# Nanobody substitutions against the NusA N-terminal domain

The binder covers a mostly helical surface on the target, a transcription factor NusA N-terminal domain-containing protein from Actinomycetes. The patch runs from the end of one helix, through a short loop and along the next helix, where alanines and isoleucines lie among threonines and acidic side chains.

Target sequence: MNIDLAALRALEREREIPFDTILAAIETALLTAYRHTEGAEAHARVEIDRKTGAALVYAQELDSDGTVVREWDDTPTTSAASPR

Starting nanobody (VHH) sequence: QVQLQESGGGLVQPGGSLRLSCAASGFTFSDSAMSWVRQAPGEGREWVSSISGSSSTIYYADSVKGRFTIARDNVKNTLYLLMDSLKSDDTAVYYCARFDLATLTISWGQGTQVTVSS

Co-folded model of the target and the binder:
């Protein structure tokens, strides 16, 4: 999925909210949407490419110490990840 | 209704430290990115720091990097700003803020005054 960076820059100008603050809200929304998908893993991270707007959700398997031992692309392919 | 209440401000000398708190209610705190925003007298707002719902993504303004730390406790529904190495330029009212991406609105607290006296 792809975040429209130009739209976020426009929002930054219109609302005077820093781009990085908008990104934090988007990452929060993406993780929240991922957690509502069927089969979602309990641990995940979002990666957003700041140059292209490409966004991926990586599901994570942790060991008993909290160290990530495996992760894989579990990005929802449809409406839950749509730009808002 | 969204409620945000800041506390922990005060008068400190340059080089001092403070911890600000923001008690949140009226929304699912863990599903919201939160921010600290400050405003000095006669100045515009300056966004200081933001933190994602899980704390996995954190942003700081360049003016505070290395000196301020944002944190959250999703069990207590509380947002924190730990301020170290304070300078006179940090004097401002500090607001806890919630940016709601769905409605493009910002909810603000009443603010807490931080004064760094040279």
């Amino acid at each position: 999925m792809n975040i429209d960076l130009a739209a976020l820059r426009a929002l930054e100008r219109e609302r005077e909210i820093p781009f990085d603050t908008i990104l934090a809200a988007i990452e929060t929304a993406l993780l929240t949407a991922y957690r509502h998908t069927e089969g979602a893993e309990a641990h995940a991270r979002v990666e957003i490419d700041r140059k292209t707007g490409a966004a991926l959700v990586y599901a994570q398997e942790l060991d008993s110490d909290g160290t990530v031992v495996r992760e894989w692309d579990d990005t929802p392919t449809t409406s839950a990840a749509s730009p808002r | 209704q969204v409620q945000l209440q800041e506390s922990g401000g005060g008068l400190v000398q340059p080089g001092g430290s403070l911890r600000l708190s923001c008690a949140a209610s009226g929304f699912t705190f863990s599903d919201s990115a939160m921010s600290w925003v400050r405003q000095a007298p006669g100045e515009g707002r300056e966004w200081v720091s933001s933190i994602s719902g899980s704390s996995s993504t954190i942003y700081y303004a360049d003016s505070v990097k290395g000196r301020f730390t944002i944190a959250r406790d999703n069990v207590k529904n509380t947002l924190y700003l730990l301020m170290d190495s304070l300078k006179s330029d940090d004097t401002a009212v500090y607001y806890c803020a919630r940016f709601d991406l769905a409605t493009l609105t910002i909810s603000w607290g009443q603010g807490t005054q931080v004064t760094v006296s040279s």

Residues are numbered sequentially along each chain, not by an antibody scheme. All structures and outcomes here are computed rather than measured, and real binding may differ.

At the start, the binder's CDR3 lies against target L11, I17, A25 and I26, and its framework residue W47 covers the loop. CDR1 and CDR2 face the helix from target T21 to T28.

## 1. G53->Q

G53->Q in CDR2 is predicted to destabilize the complex relative to the start. The glycine backbone hydrogen-bonds to target T28, whereas the glutamine design has no reliable placement. A side chain here may prevent that close approach, so glycine stays.

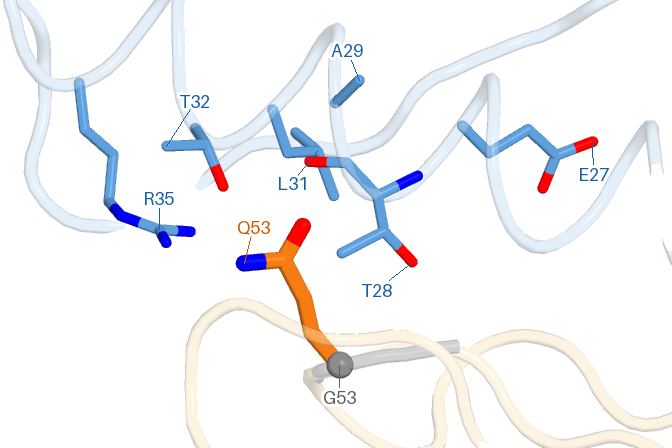
G53->Q overlaid on the earlier pose near target E27, T28 and L31, with the old side chain gray, the new one orange and target residues blue. Dashes in these pictures mark polar contacts in a single prediction; the text counts only contacts that most of the models share.

## 2. D31->A

With D31->A in CDR1, computed binding goes down sharply. The aspartate only grazes target T28 and T32, yet with alanine the binder's position becomes uncertain. Such light contacts do not explain so large a loss.

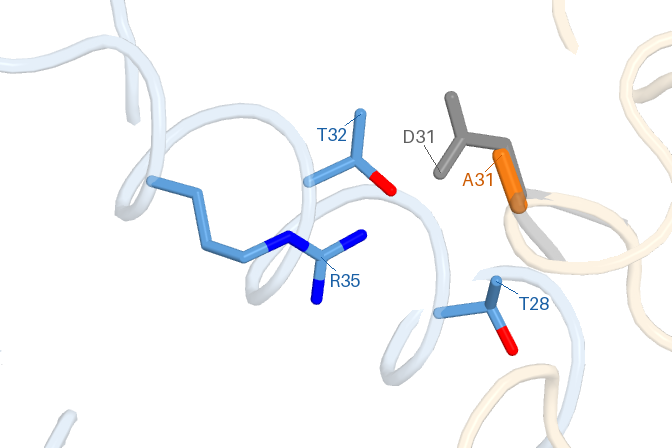
D31->A overlaid on the earlier pose, beside target T28, T32 and R35.

## 3. L101->N

L101->N in CDR3 is predicted to impair binding severely. Leucine rests on target A25 and I26, and the asparagine design finds no convincing fit. A polar amide probably gives up water here without gaining a hydrogen-bond partner on these nonpolar side chains.

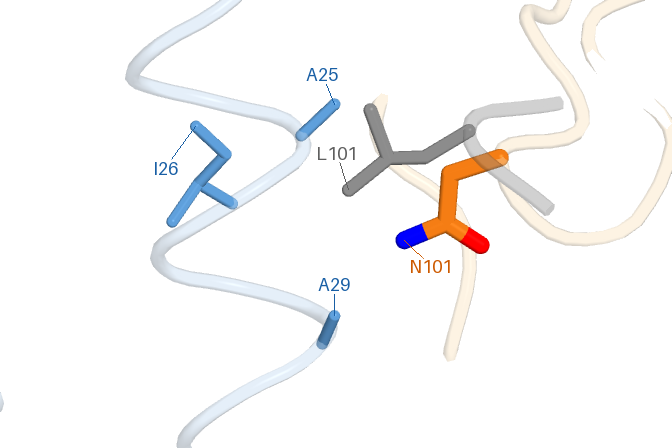
L101->N superimposed on the earlier pose, with target A25, I26 and A29.

## 4. L104->H

The CDR3 substitution L104->H is predicted to destabilize the complex greatly. Leucine lies against target L11 while its backbone hydrogen-bonds to target R15. No dependable complex emerges with histidine, whose flat, polar ring is probably a poorer partner for L11.

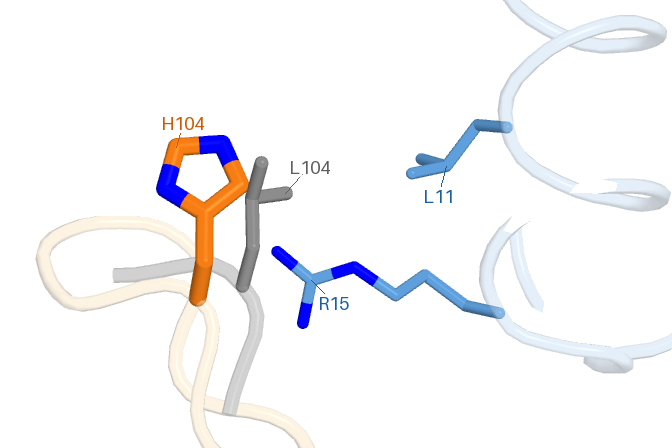
L104->H laid onto the earlier pose, next to target L11 and R15.

## 5. S50->F

Computed binding falls steeply with S50->F in CDR2. Serine sits against target T21 and hydrogen-bonds to it. Phenylalanine lacks the hydroxyl and needs far more room, either of which could explain why this design cannot be placed with confidence.

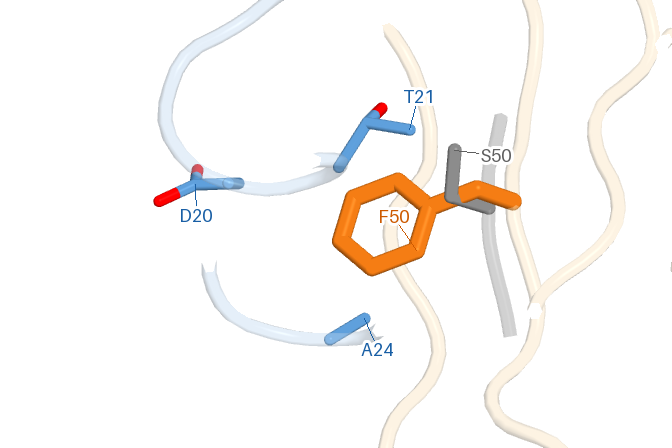
S50->F with target D20, T21 and A24.

## 6. F99->E

F99->E in CDR3 brings a large drop in computed binding. The phenyl ring covers target I17 and A25, while the glutamate design has no well-defined binding mode. Burying a charge against these hydrophobic residues is likely to be costly.

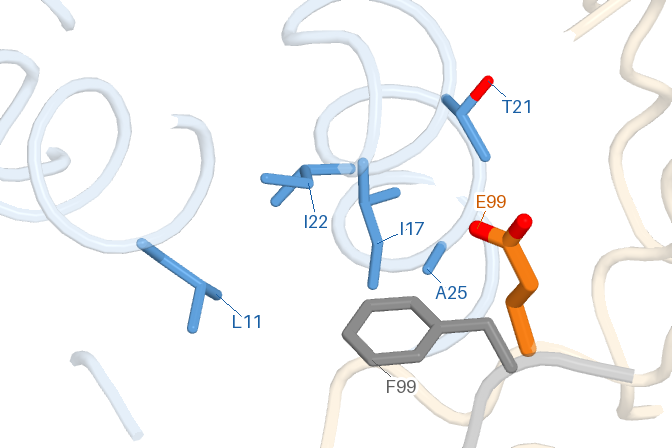
F99->E overlaid on the earlier pose, among target I17, T21, I22 and A25.

## 7. F99->Y

F99->Y is predicted to impair binding, though less severely than glutamate. Tyrosine keeps the ring that meets target I17 and A25, but the modelled arrangement is again uncertain. Both results suggest a site that prefers a wholly nonpolar side chain, and F99 stays.

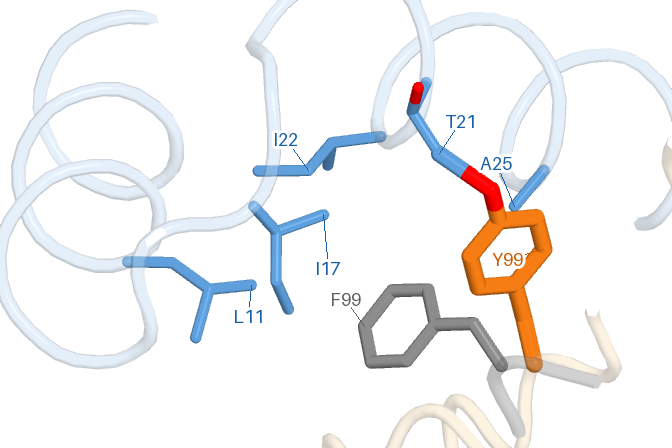
F99->Y among target I17, T21, I22 and A25.

## 8. A33->R

A33->R in CDR1 is predicted to destabilize the complex strongly. The binder's alanine nestles against target A24 and A25, and no trustworthy fit appears with arginine. Facing methyl groups let two backbones come close, probably leaving little space for a long, charged side chain.

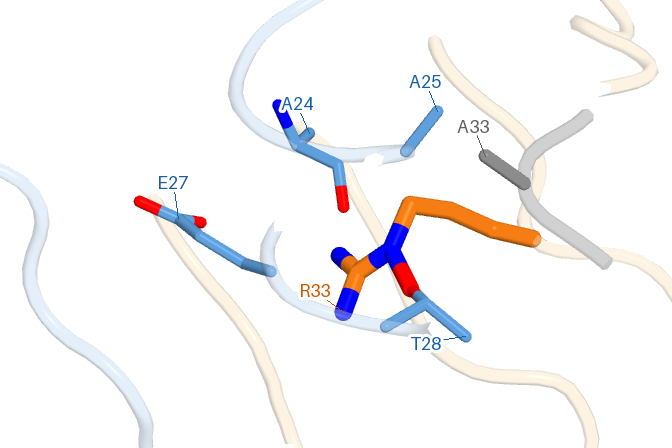
A33->R with target A24, A25, E27 and T28.

## 9. A33->L

With A33->L, computed binding goes down. Leucine is nonpolar like target A24 and A25, yet the alanine's packing gives way to an unresolved interface. Taken with the arginine result, this points to a size limit, and the start remains the best design so far.

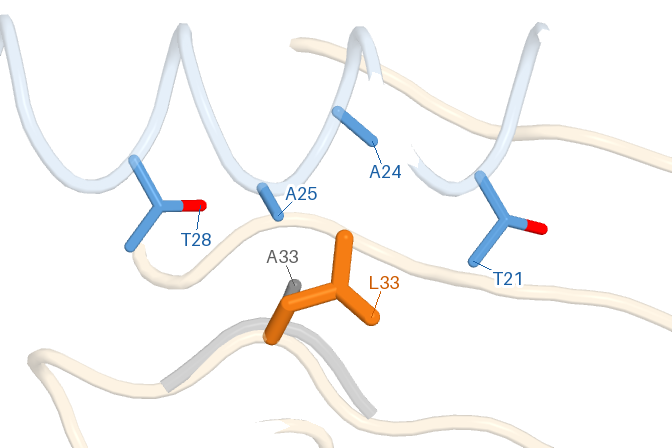
A33->L with target T21, A24, A25 and T28.

## 10. L101->V

L101->V is predicted to improve binding. Valine keeps leucine's contacts with target A25 and I26, preserving the hydrophobic character that asparagine lacks. Elsewhere, binder S52 and S56 gain hydrogen bonds to target E27, while binder T57 stops packing against it. Binder Y59 leaves target A24 and gains contact with target P18.

The shorter side chain may let the nanobody settle a little differently, bringing CDR2 hydroxyls around the target's carboxylate. This becomes the best design so far, and V101 is carried forward.

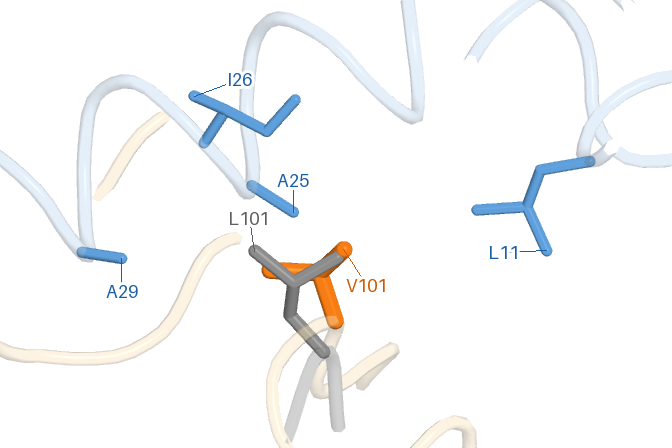
L101->V with target L11, A25, I26 and A29.

## 11. S35->L

Adding S35->L in CDR1 to the V101 design lowers computed binding sharply. Serine makes only marginal contact with target T21, and the leucine design has no clear orientation on the target. Even a lightly engaged position may have little room for a larger residue.

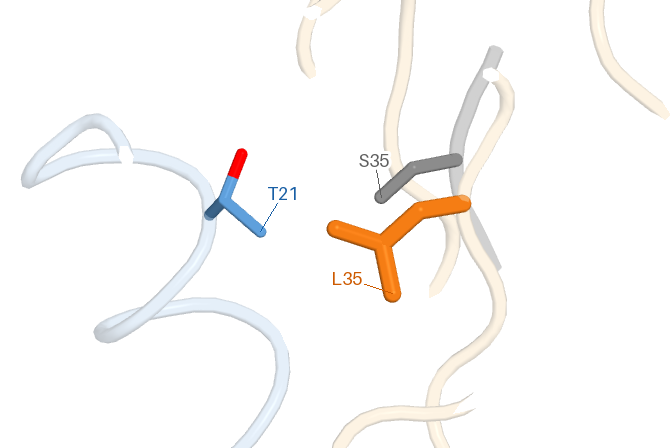
S35->L beside target T21.

## 12. D31->Y

D31->Y is predicted to impair binding greatly. Aspartate skims target T28 and T32, and with tyrosine there is no credible bound arrangement to examine. As with alanine, the cause is unclear.

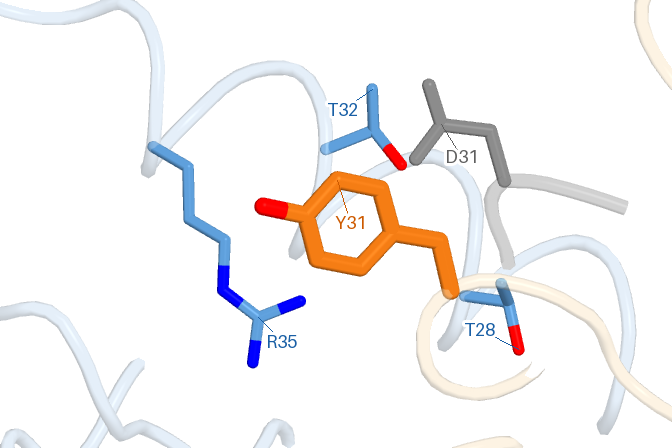
D31->Y near target T28, T32 and R35.

## 13. D31->R

D31->R leaves computed binding essentially unchanged. Arginine brushes target T28 and T32, as aspartate does, and just reaches target H36. A negative charge therefore seems unnecessary in this design, but with no predicted gain, D31 is retained.

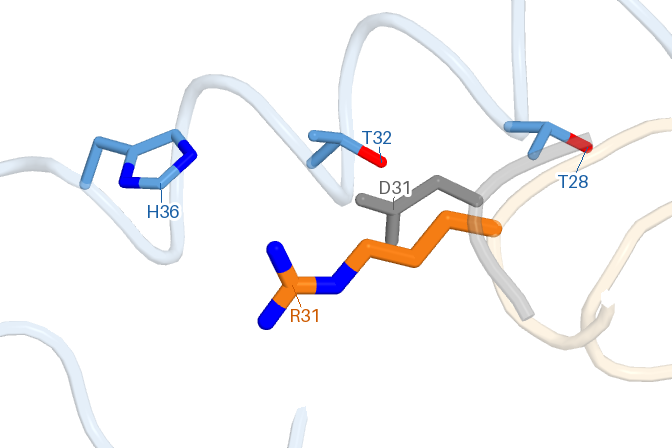
D31->R near target T28, T32 and H36.

## 14. D31->N

Computed binding goes down steeply with D31->N. The faint contacts with target T28 and T32 give way to an unreliable placement. Asparagine is close to aspartate in shape, yet arginine fares much better, a pattern the contacts do not account for.

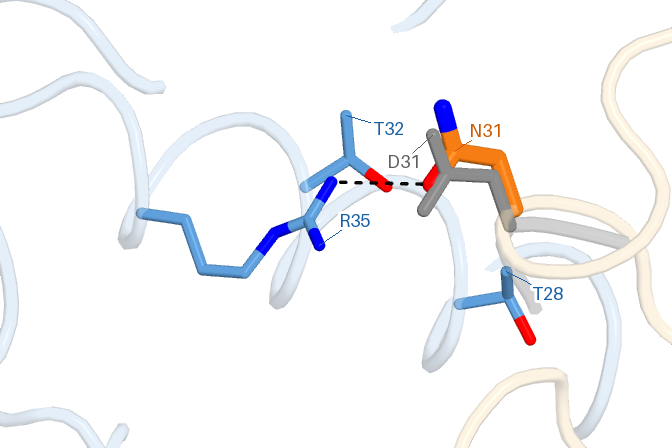
D31->N near target T28, T32 and R35.

## 15. S52->Y

S52->Y in CDR2 is predicted to destabilize the complex severely. Serine lies against target A24 and hydrogen-bonds to target E27, while the tyrosine design lacks a settled fit. Tyrosine also has a hydroxyl, but its ring probably carries that group too far out and crowds the helix.

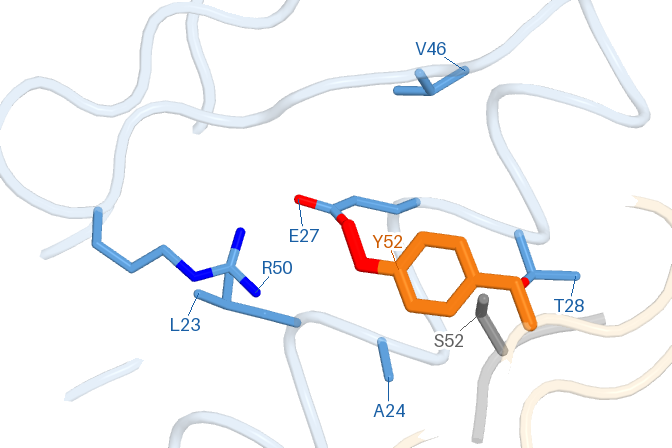
S52->Y with target L23, A24, E27 and T28.

## 16. S32->Y

S32->Y in CDR1 is predicted to stabilize the complex greatly. Serine and tyrosine both make only glancing contact with target T28, so direct contacts do not explain the gain. The ring may help to position CDR1, since neighbouring binder D31 now packs against target T32 and hydrogen-bonds to it. Y32 joins V101 in the best design so far.

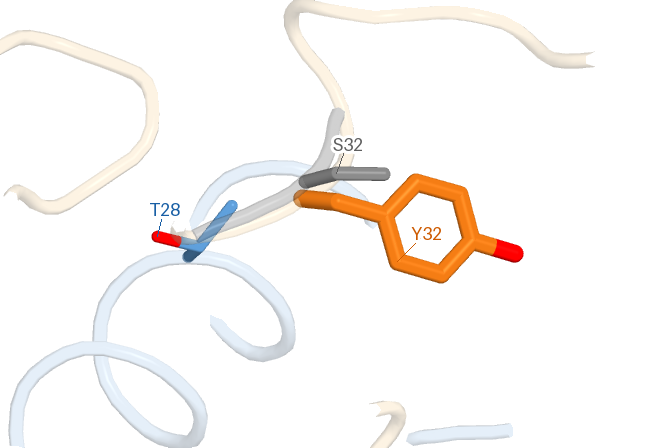
S32->Y beside target T28.

## 17. D31->T

In the design carrying Y32 and V101, D31->T sends computed binding far down. Aspartate's hydrogen bond and packing with target T32 are lost, and threonine only grazes target T28 and T32. That loss may contribute here, although it cannot explain the earlier results at this position.

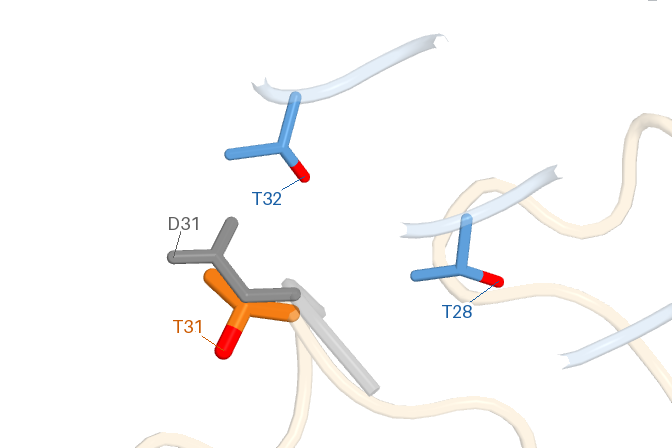
D31->T near target T28 and T32.

## 18. A33->R

A33->R, now alongside Y32 and V101, is again predicted to impair binding severely. Alanine still sits on target A24 and A25, and arginine still leaves the complex poorly defined. The apparent size limit persists despite the two retained substitutions.

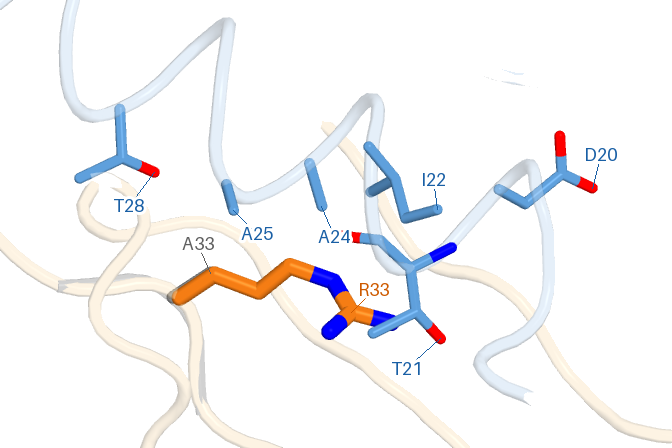
A33->R laid onto the earlier pose, with target T21, A24, A25 and T28.

## 19. S52->W

S52->W produces a large fall in computed binding. Serine packs against target A24 and hydrogen-bonds to target E27, whereas the tryptophan design cannot be positioned reliably. As with tyrosine, a bulky ring probably does not fit this close to the helix, so S52 stays.

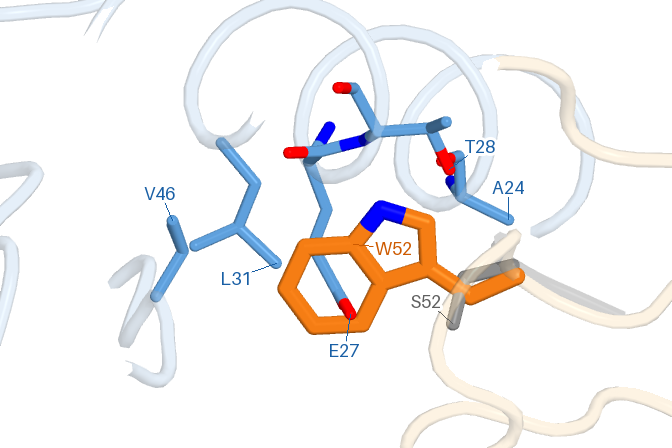
S52->W superimposed on the earlier pose, with target A24, E27, T28 and L31.

## The best design and what the target wants

The best design overall carries S32->Y/L101->V. Its predicted binding is far better than that of the start, and its interface is modelled with moderate confidence.

Final sequence: QVQLQESGGGLVQPGGSLRLSCAASGFTFSDYAMSWVRQAPGEGREWVSSISGSSSTIYYADSVKGRFTIARDNVKNTLYLLMDSLKSDDTAVYYCARFDVATLTISWGQGTQVTVSS

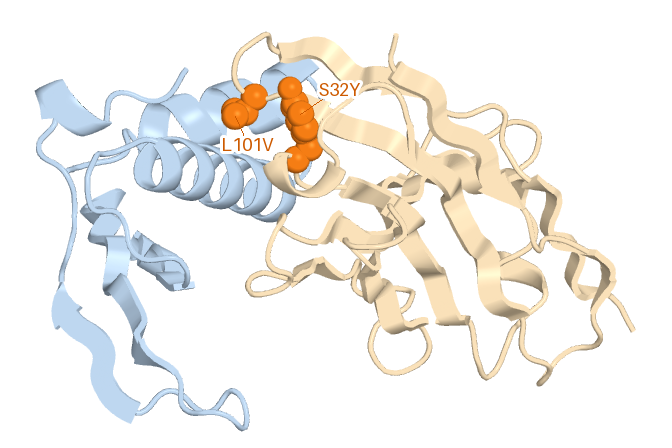
The whole final complex, with the target pale blue, the binder pale orange and the side chains that differ from the start as orange spheres.

The predictions favor a nonpolar CDR3 face, with binder F99 on target I17 and A25, V101 on target A25 and I26, and L104 on target L11. Valine is preferred to leucine at 101. The binder's framework W47 extends this cover over target I17, P18 and T21, and its Y59 lies on target P18 and D20.

Along the helix, they favor small binder residues: A33 against target A24 and A25, G53 with its backbone bonded to target T28, and short hydroxyl side chains. Of these, S50 hydrogen-bonds to target T21, while S52, S56 and T57 surround target E27. In CDR1, tyrosine is favored at 32 despite little direct contact. Aspartate suits 31, where only arginine matches it among the residues tried, and that comparison is made without Y32.

The changes to avoid, according to the predictions, are polar or charged groups at binder positions 99, 101 and 104, and added bulk at 33, 35, 50, 52 and 53.